The surface that this nanobody covered on its target, a DUF5659 domain-containing protein from Eubacteriales, was made mostly of beta strands and adjoining loops. It offered a patch of aromatic and nonpolar side chains, exposed backbone for hydrogen bonding, and positive charge from lysines and an arginine.

Target sequence: MGNSKYFYCYSYKLMCFLKSYGFRYVFKGKNSNSKSTYYAFKKSVDLDNVIILWNTIKYKLKEHKE

Starting nanobody: QVQLVESGGGLAKPGGSLRLSCVATGTTNSIGLMGWYRQAPGKDRELVAEIDDDGDTDYADSVKGRFTISRDDAKNAVYLQMSDLKSEDTAVYYCNIYVETSRDGEIDLEEYWGQGTRVTVSS

Computed backbone of the complex, before any changes:
């Protein structure tokens, strides 16, 4: 659902990337079904923009390896 | 019902010390990020210090080296030790916490704020 106040990040690398841009997770937990660790960040436009940047960088790095 | 009980505010002289306490009651759920904010007259509320559930801290530049945040998860408490107080530290201080509130397997969080405790630093 797109109504949550929080972005639940399951990627340790993305979490570190967000932290380097000054974002801080408000809770670290485990998903009871998957047992995966997640990091909850408050949603914001700025957070969304940095996630887009992350995905763009990942895509460009895959292209460069060709 | 989660309630935050703040204490430890009051009047101090420049160079003095105070210790603020905030205790969360009404939950046995895990508590995530805990923090202290302050609001001086005519100013916006600003972050003072925060501590996450791994014990990592962050401080406003204006209080670094003078204030120390700590937490006691057995008591669901967060503390702010304030030393070398300055008149600029005069404000109402608010405790802020995040509590895990998962329902029916769906992960969710709730944010809670204390009602505030006044700190006055005057010569």
């Amino acid at each position: 659902m797109g109504n949550s106040k929080y972005f639940y990040c399951y990627s340790y690398k993305l979490m570190c990337f967000l932290k380097s841009y000054g974002f801080r997770y408000v809770f670290k937990g485990k998903n009871s079904n998957s047992k995966s660790t997640y990091y909850a960040f408050k949603k914001s436009v700025d957070l969304d923009n940095v996630i887009i940047l992350w995905n763009t960088i990942k895509y460009k790095l895959k292209e460069h390896k060709e | 019902q989660v309630q935050l009980v703040e204490s430890g505010g009051g009047l101090a002289k420049p160079g003095g010390s105070l210790r603020l306490s905030c205790v969360a009651t009404g939950t046995t759920n895990s508590i995530g990020l805990m923090g202290w904010y302050r609001q001086a007259p005519g100013k916006d509320r600003e972050l003072v210090a925060e501590i996450d559930d791994d014990g990592d801290t962050d401080y406003a530049d204006s209080v670094k080296g003078r204030f120390t945040i700590s937490r006691d998860d057995a008591k669901n408490a967060v503390y702010l030790q304030m030393s070398d107080l300055k008149s600029e530290d005069t404000a109402v201080y608010y405790c802020n916490i995040y509590v895990e509130t998962s329902r029916d397997g769906e992960i969710d969080l709730e944010e809670y704020w204390g009602q505030g405790t006044r700190v006055t630093v005057s010569s």

None of these binders was made or tested; all structures and binding effects are predictions. Residues are numbered sequentially along each chain, not by an antibody scheme. Every edit was made to the binder, on the running best, which at first was the starting design.

Round 1 made I107G in CDR3, where isoleucine had rested against target Y8 and Y38 and formed a backbone hydrogen bond to Y8. Checked in silico, it looked like an upgrade and became the running best. Glycine's backbone bonded to both tyrosines, while binder G105 bonded to target S32 and binder E106 settled against target Y8. Removing the side chain probably let the loop lie closer.

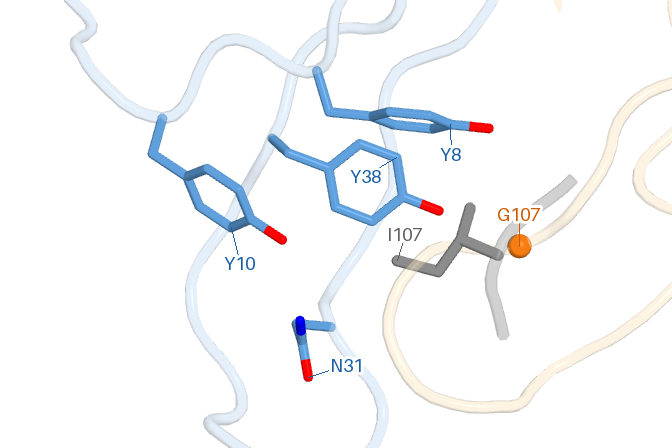
I107G beside target Y8 and Y38, with the old side chain gray, the new residue orange and target residues blue. The close-ups each come from a single predicted structure, whose polar contacts are dashed; some don't hold up in repeat predictions, and the text doesn't count them.

Round 2 paired G32F in CDR1 with E50Y in CDR2. The glycine had only grazed target V26 and F27, while the glutamate had formed a salt bridge with target R24. Our model estimated that the pair greatly diminished binding, and it was dropped. No reliable pose emerged, so crowding and lost charge were only possible explanations.

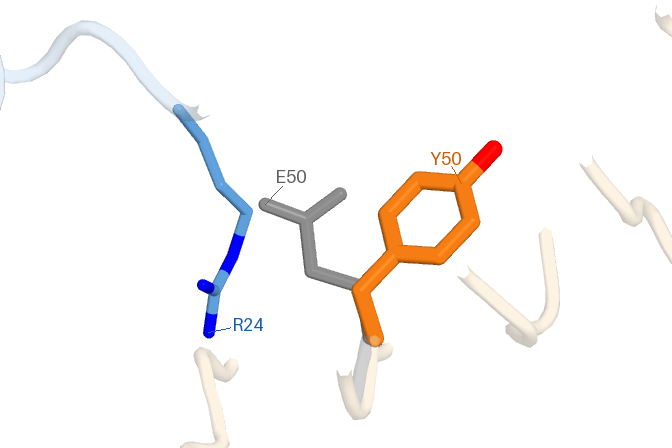
E50Y near target R24, overlaid on the earlier pose.

Round 3 combined Y98G and L109I in CDR3. The tyrosine had touched target V26 and K42, and the leucine target Y6 and F27. Placed in the running best, the edits shifted predicted binding unfavorably and were discarded. The pose was uncertain; losing the ring may have left a gap, but neither edit was isolated.

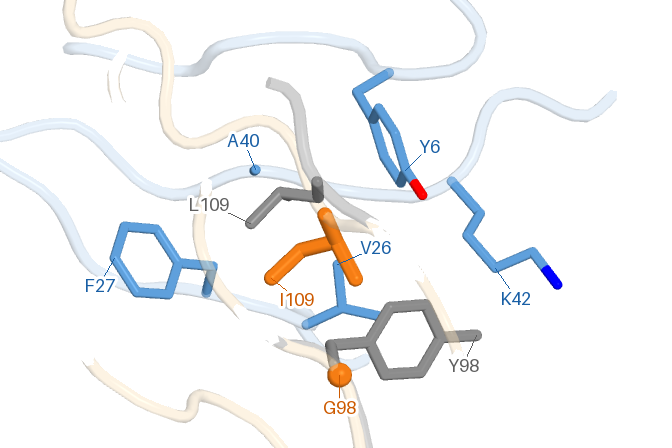
Y98G and L109I overlaid on the earlier pose, with target Y6, V26, F27 and K42.

Round 4 tried L109F, enlarging the leucine that lay against target Y6 and F27. In silico, this looked like a large downgrade and was rejected. The binder could not be placed with confidence, leaving no contacts to explain why.

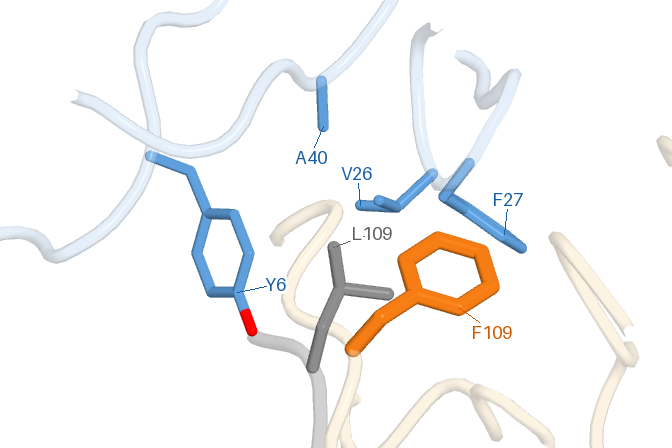
L109F overlaid on the earlier pose, among target Y6, V26, F27 and A40.

Round 5 made D52N in CDR2, where aspartate had formed a salt bridge with target R24 and a hydrogen bond with target Y25. Our model estimated sharply diminished binding, so aspartate stayed. Asparagine has a similar shape but swaps a charged oxygen for a hydrogen-bond donor. That amide may have suited the site poorly, though there was no dependable pose to show it.

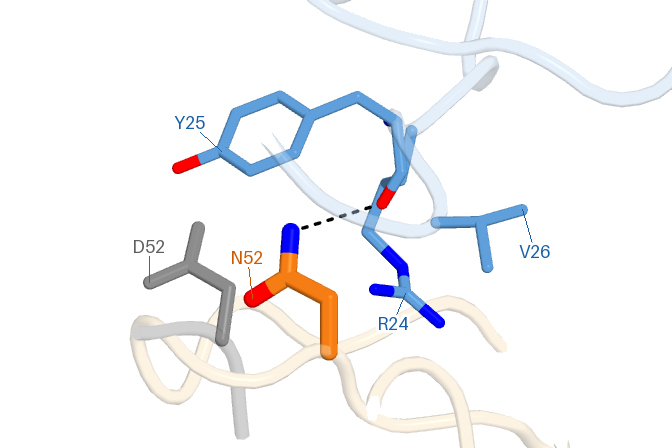
D52N beside target R24, Y25 and V26.

Round 6 tried G107Y at the glycine whose backbone bonded to target Y8 and Y38. In the running best, it shifted computed binding unfavorably and was set aside. The geometry was unresolved, but with both isoleucine and tyrosine trailing glycine, the loop seemed to need smallness or flexibility here.

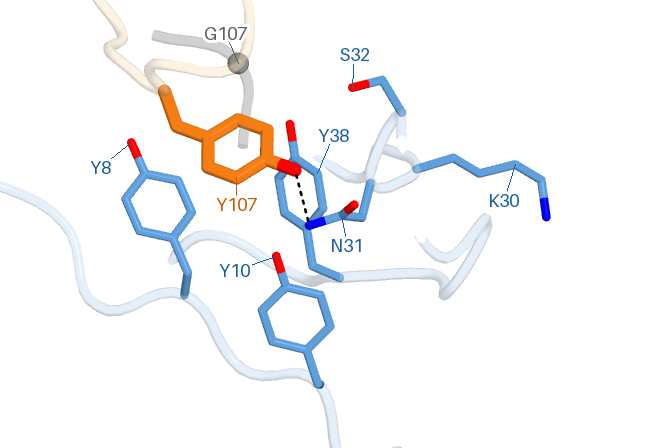
G107Y near target Y8, Y10, S32 and Y38.

Round 7 joined S30F in CDR1 with E106S in CDR3. The serine had touched target F27; the glutamate had lain against target Y8, Y10 and Y38, hydrogen bonding to Y10. Checked computationally, the pair looked like a downgrade and was dropped. Binder F30 still met target F27, but S106 held no steady contact, and binder G105 lost its bonds to target S32. Shortening residue 106 plausibly loosened the loop, although S30F may have contributed.

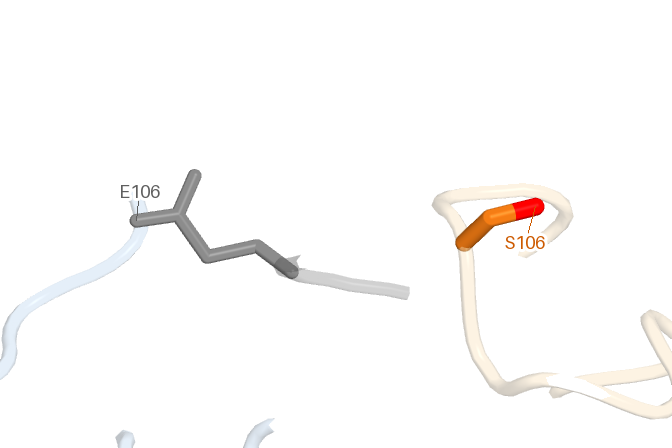
E106S, with the earlier binder overlaid on the new pose.

Round 8 made L109P, replacing the leucine against target Y6 and F27. Our model estimated that it diminished binding, and leucine remained. Proline touched both rings and made a backbone bond to target Y6, but the loop rearranged: binder D104 replaced G105 at target S32, and binder E106 left target Y8. Proline's rigidity may have forced a poorer arrangement.

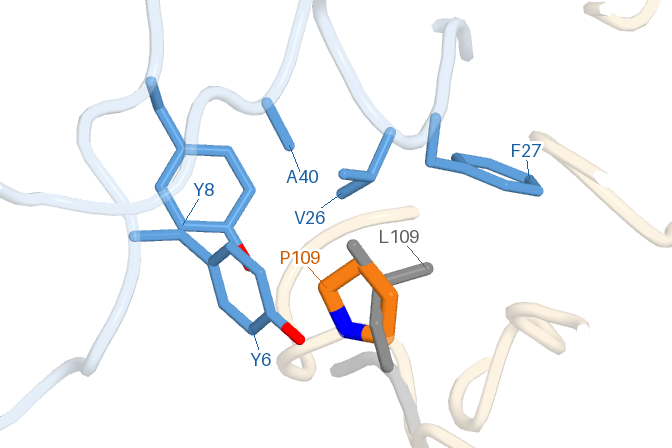
L109P among target Y6, Y8, V26 and F27.

Round 9 turned two acids into amides with D53N and E106Q. The CDR2 aspartate had bonded to the backbone of target K28, and the glutamate had engaged target Y8, Y10 and Y38. Placed in the running best, they shifted predicted binding favorably, and both were carried forward. Those contacts survived, and binder N53 also leaned on target F27. Neutral amides may be easier to bury beside aromatic rings, though the credit could not be divided.

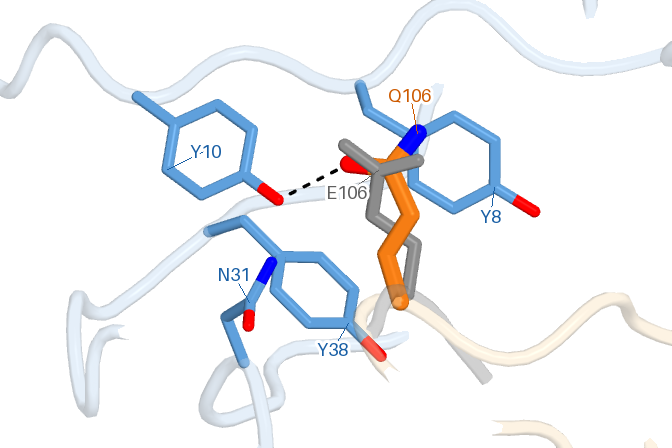
E106Q beside target Y8, Y10 and Y38.

Round 10 made L109F in this new background, where leucine touched target Y6 and F27 and also made a backbone bond to Y6. In silico, it looked like a wash and was not kept. Phenylalanine additionally reached target V26 and A40, but binder Q106 lost its packing against target Y38, perhaps cancelling the gain. The contrast with round 4 suggested that tolerance for the ring depended on the rest of the binder.

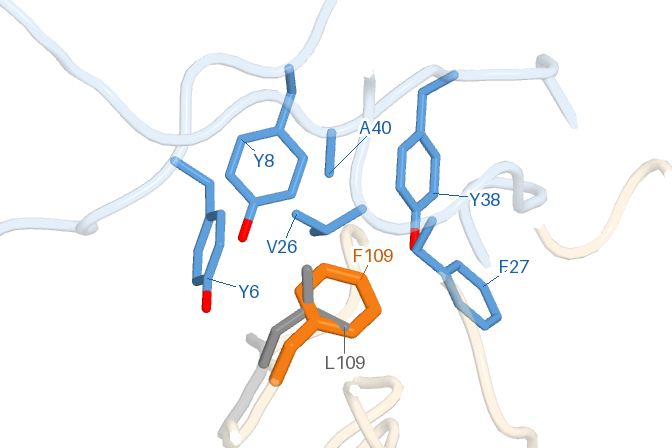
L109F among target Y6, V26, F27, Y38 and A40.

Round 11 shortened the same leucine, beside target Y6 and F27, with L109V. Our model estimated greatly diminished binding, and the edit was discarded. Valine touched both rings but lost the backbone bond to Y6. Binder N53 also left target F27, and binder D56 lost its backbone bond to target R24. A side chain with too little reach may have unsettled the whole fit.

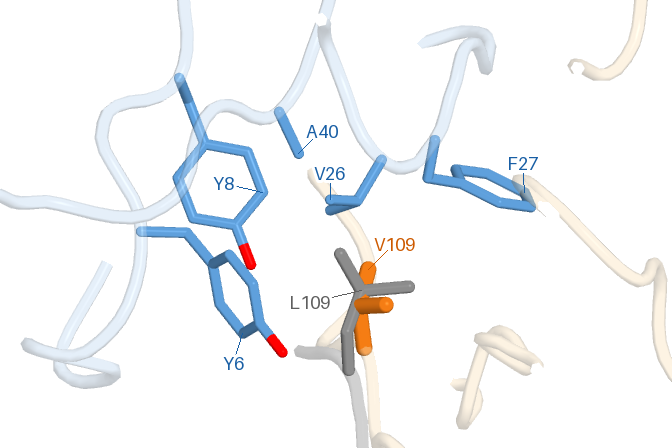
L109V beside target Y6, V26 and F27.

Round 12 combined L33I and N53F. The CDR1 leucine had touched target R24 and V26, pairing backbone to backbone with V26; the asparagine had engaged target F27 and K28. In the running best, the pair shifted modelled binding very unfavorably and was rejected. No trustworthy pose resulted. Phenylalanine cannot supply asparagine's side-chain hydrogen bond, but either edit could have been responsible.

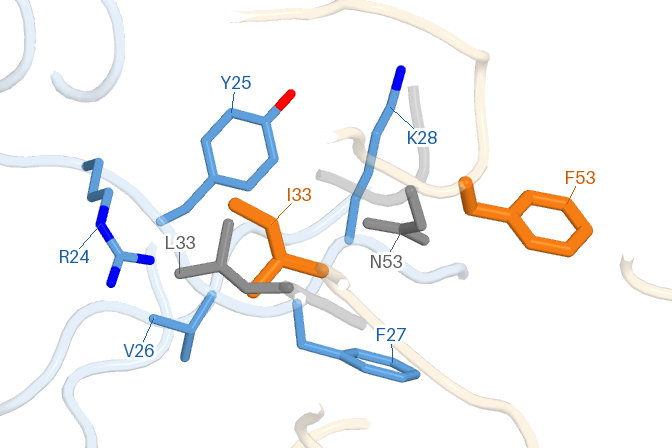
L33I and N53F along target R24 through K28.

Round 13 made D52T, where aspartate lay against target R24 and Y25 and formed a salt bridge with the arginine. Checked in silico, it looked like an upgrade and joined the running best. Threonine kept the packing, binder D58 took up a salt bridge with target R24, and binder D54 met target Y25. Charge at 52 thus seemed dispensable with other acids nearby, so its loss alone was an unlikely explanation for round 5.

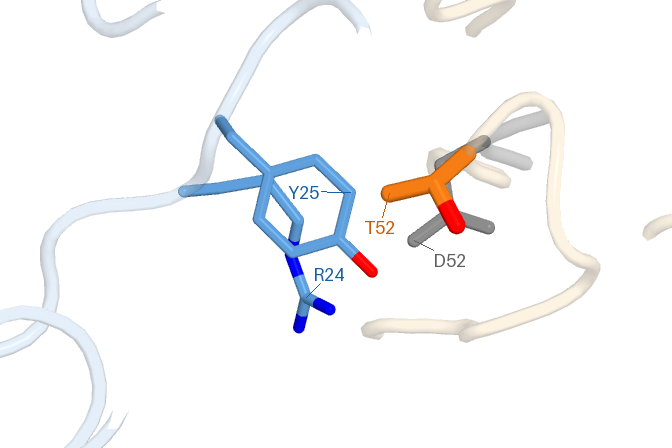
D52T beside target R24 and Y25.

Round 14 introduced D56Y and Q106Y. The CDR2 aspartate had formed salt bridges with target K19 and R24, and the glutamine had contacted target Y8, Y10 and Y38. Our model estimated that the pair severely diminished binding, and neither was kept. Binder Y56 merely brushed target Y25, Y106 held only target Y8, and neighboring CDR3 backbone bonds to target S32 and Y38 vanished. Lost charge pairing and a displaced loop may both have mattered.

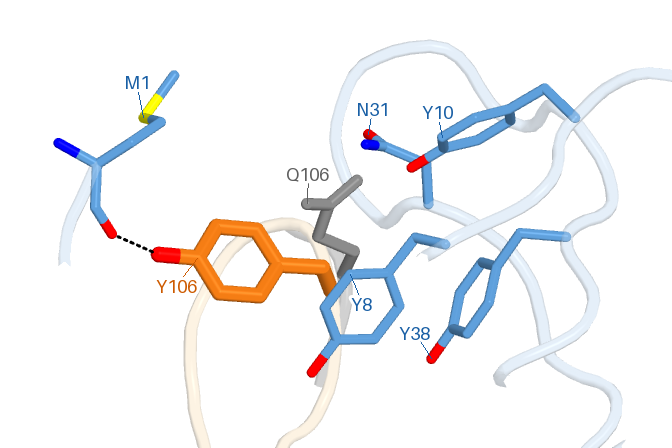
Q106Y near target Y8, Y10 and Y38.

Round 15 paired D58E in CDR2 with E111L in CDR3, changing acids that formed salt bridges with target R24 and K42, respectively. Placed in the running best, they left predicted binding about where it was and were not adopted. Both bridges disappeared, although binder E58 still touched target R24. These charge pairs probably added little, as is common when water competes for them.

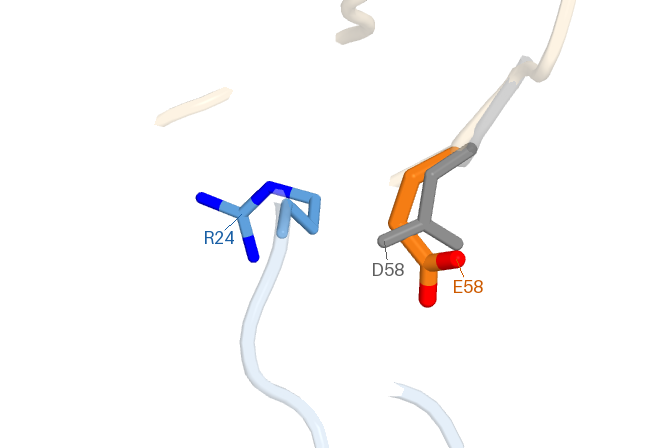
D58E next to target R24.

Round 16 revisited L109F, now with binder T52 present and the leucine still against target Y6 and F27. Computationally it again looked like a wash, and leucine stayed. The ring added target V26 and A40 while binder Q106 lost target Y38, suggesting the same trade as in round 10.

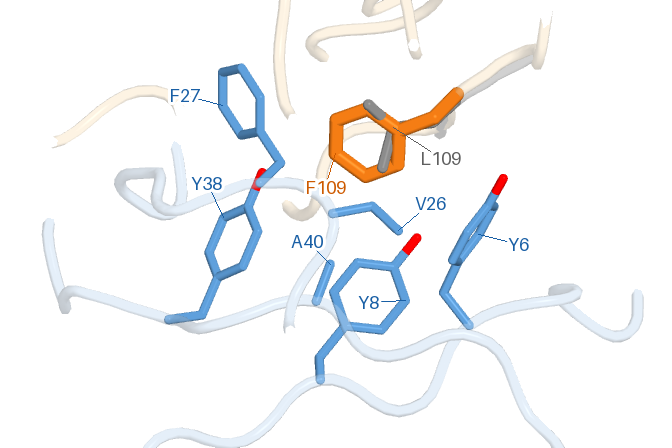
L109F with target Y6, V26, F27, Y38 and A40.

Round 17 made L33V, trimming the leucine that touched target R24 and V26. Our model estimated essentially unchanged binding, and the running best stood. Valine lost target R24, and the salt bridges from binder D56 to R24 and from binder E111 to target K42 lapsed. It kept the packing and backbone pairing with target V26, which were probably this position's main job.

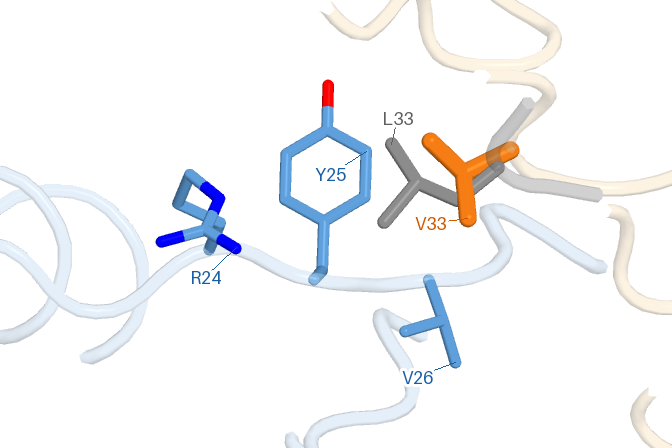
L33V beside target R24, Y25 and V26.

Round 18 combined Y98R and L109F, at residues resting on target V26 and on target Y6 and F27, respectively. In the running best, they shifted computed binding very unfavorably and were dropped. No pose was convincing. Because L109F alone had been neutral in this background, suspicion fell on arginine, which brought positive charge to a nonpolar patch near target K42.

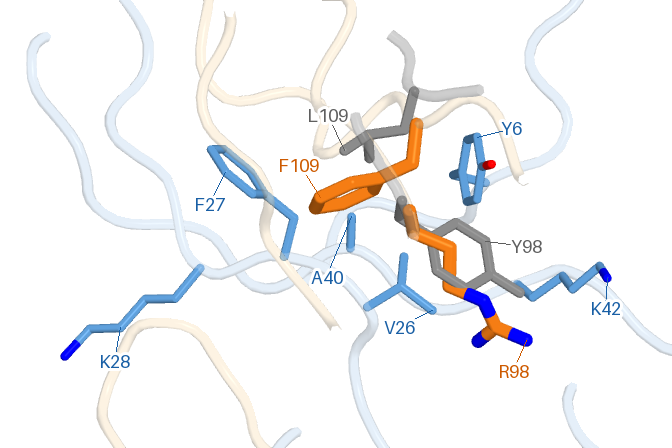
Y98R and L109F overlaid on the earlier pose, with target Y6, V26, F27 and K42.

Round 19 paired E50D with L109I. The glutamate had lain against target R24 in a salt bridge, and the leucine had engaged target Y6 and F27. Checked in silico, the pair looked like an upgrade and was kept. Aspartate preserved the bridge, though binder L33, T52 and D58 each lost an interaction with target R24. Isoleucine retained leucine's contacts and added target V26, while binder D56 regained its backbone bond to R24. A snugger fit was plausible, but neither edit was tried alone.

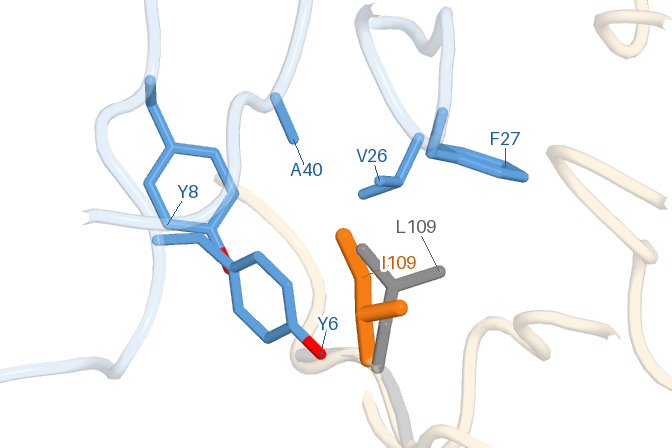
L109I among target Y6, V26, F27 and A40.

The overall best design carried E50D, D52T, D53N, E106Q, I107G and L109I. It was predicted to bind far better than the start, with a confidently modelled interface.

Final sequence: QVQLVESGGGLAKPGGSLRLSCVATGTTNSIGLMGWYRQAPGKDRELVADITNDGDTDYADSVKGRFTISRDDAKNAVYLQMSDLKSEDTAVYYCNIYVETSRDGQGDIEEYWGQGTRVTVSS

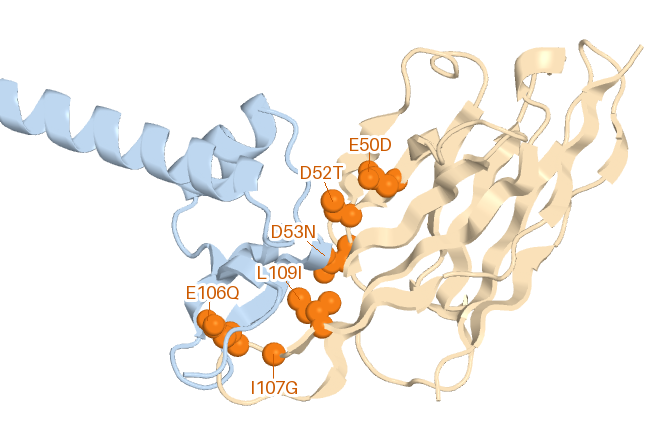
The whole final complex, with the target pale blue, the binder pale orange and side chains that differ from the start as orange spheres.

Against this target, the predictions favored a CDR3 lying close to the tyrosines: glycine at binder 107 for backbone bonds to target Y8 and Y38, a long polar side chain such as glutamine at 106 to reach target Y10, and the backbone of 105 paired with target S32. Over target Y6, V26 and F27, they favored tyrosine at binder 98 and isoleucine or leucine at 109, with leucine or valine at 33 pairing its backbone with target V26. In CDR2, they favored acids at 50, 54 and 56 facing target R24, K28 and K19, alongside neutral threonine at 52 and asparagine at 53. The salt bridges from binder 58 and 111 appeared optional.

The predictions argued against bulk at binder 107, asparagine at 52, and valine or proline at 109, where phenylalanine was neutral at best. Less certainly, since those edits came in pairs, they disfavored replacing binder Y98, shortening 106, or putting aromatic rings in place of the polar side chains at 50, 53, 56 and 106.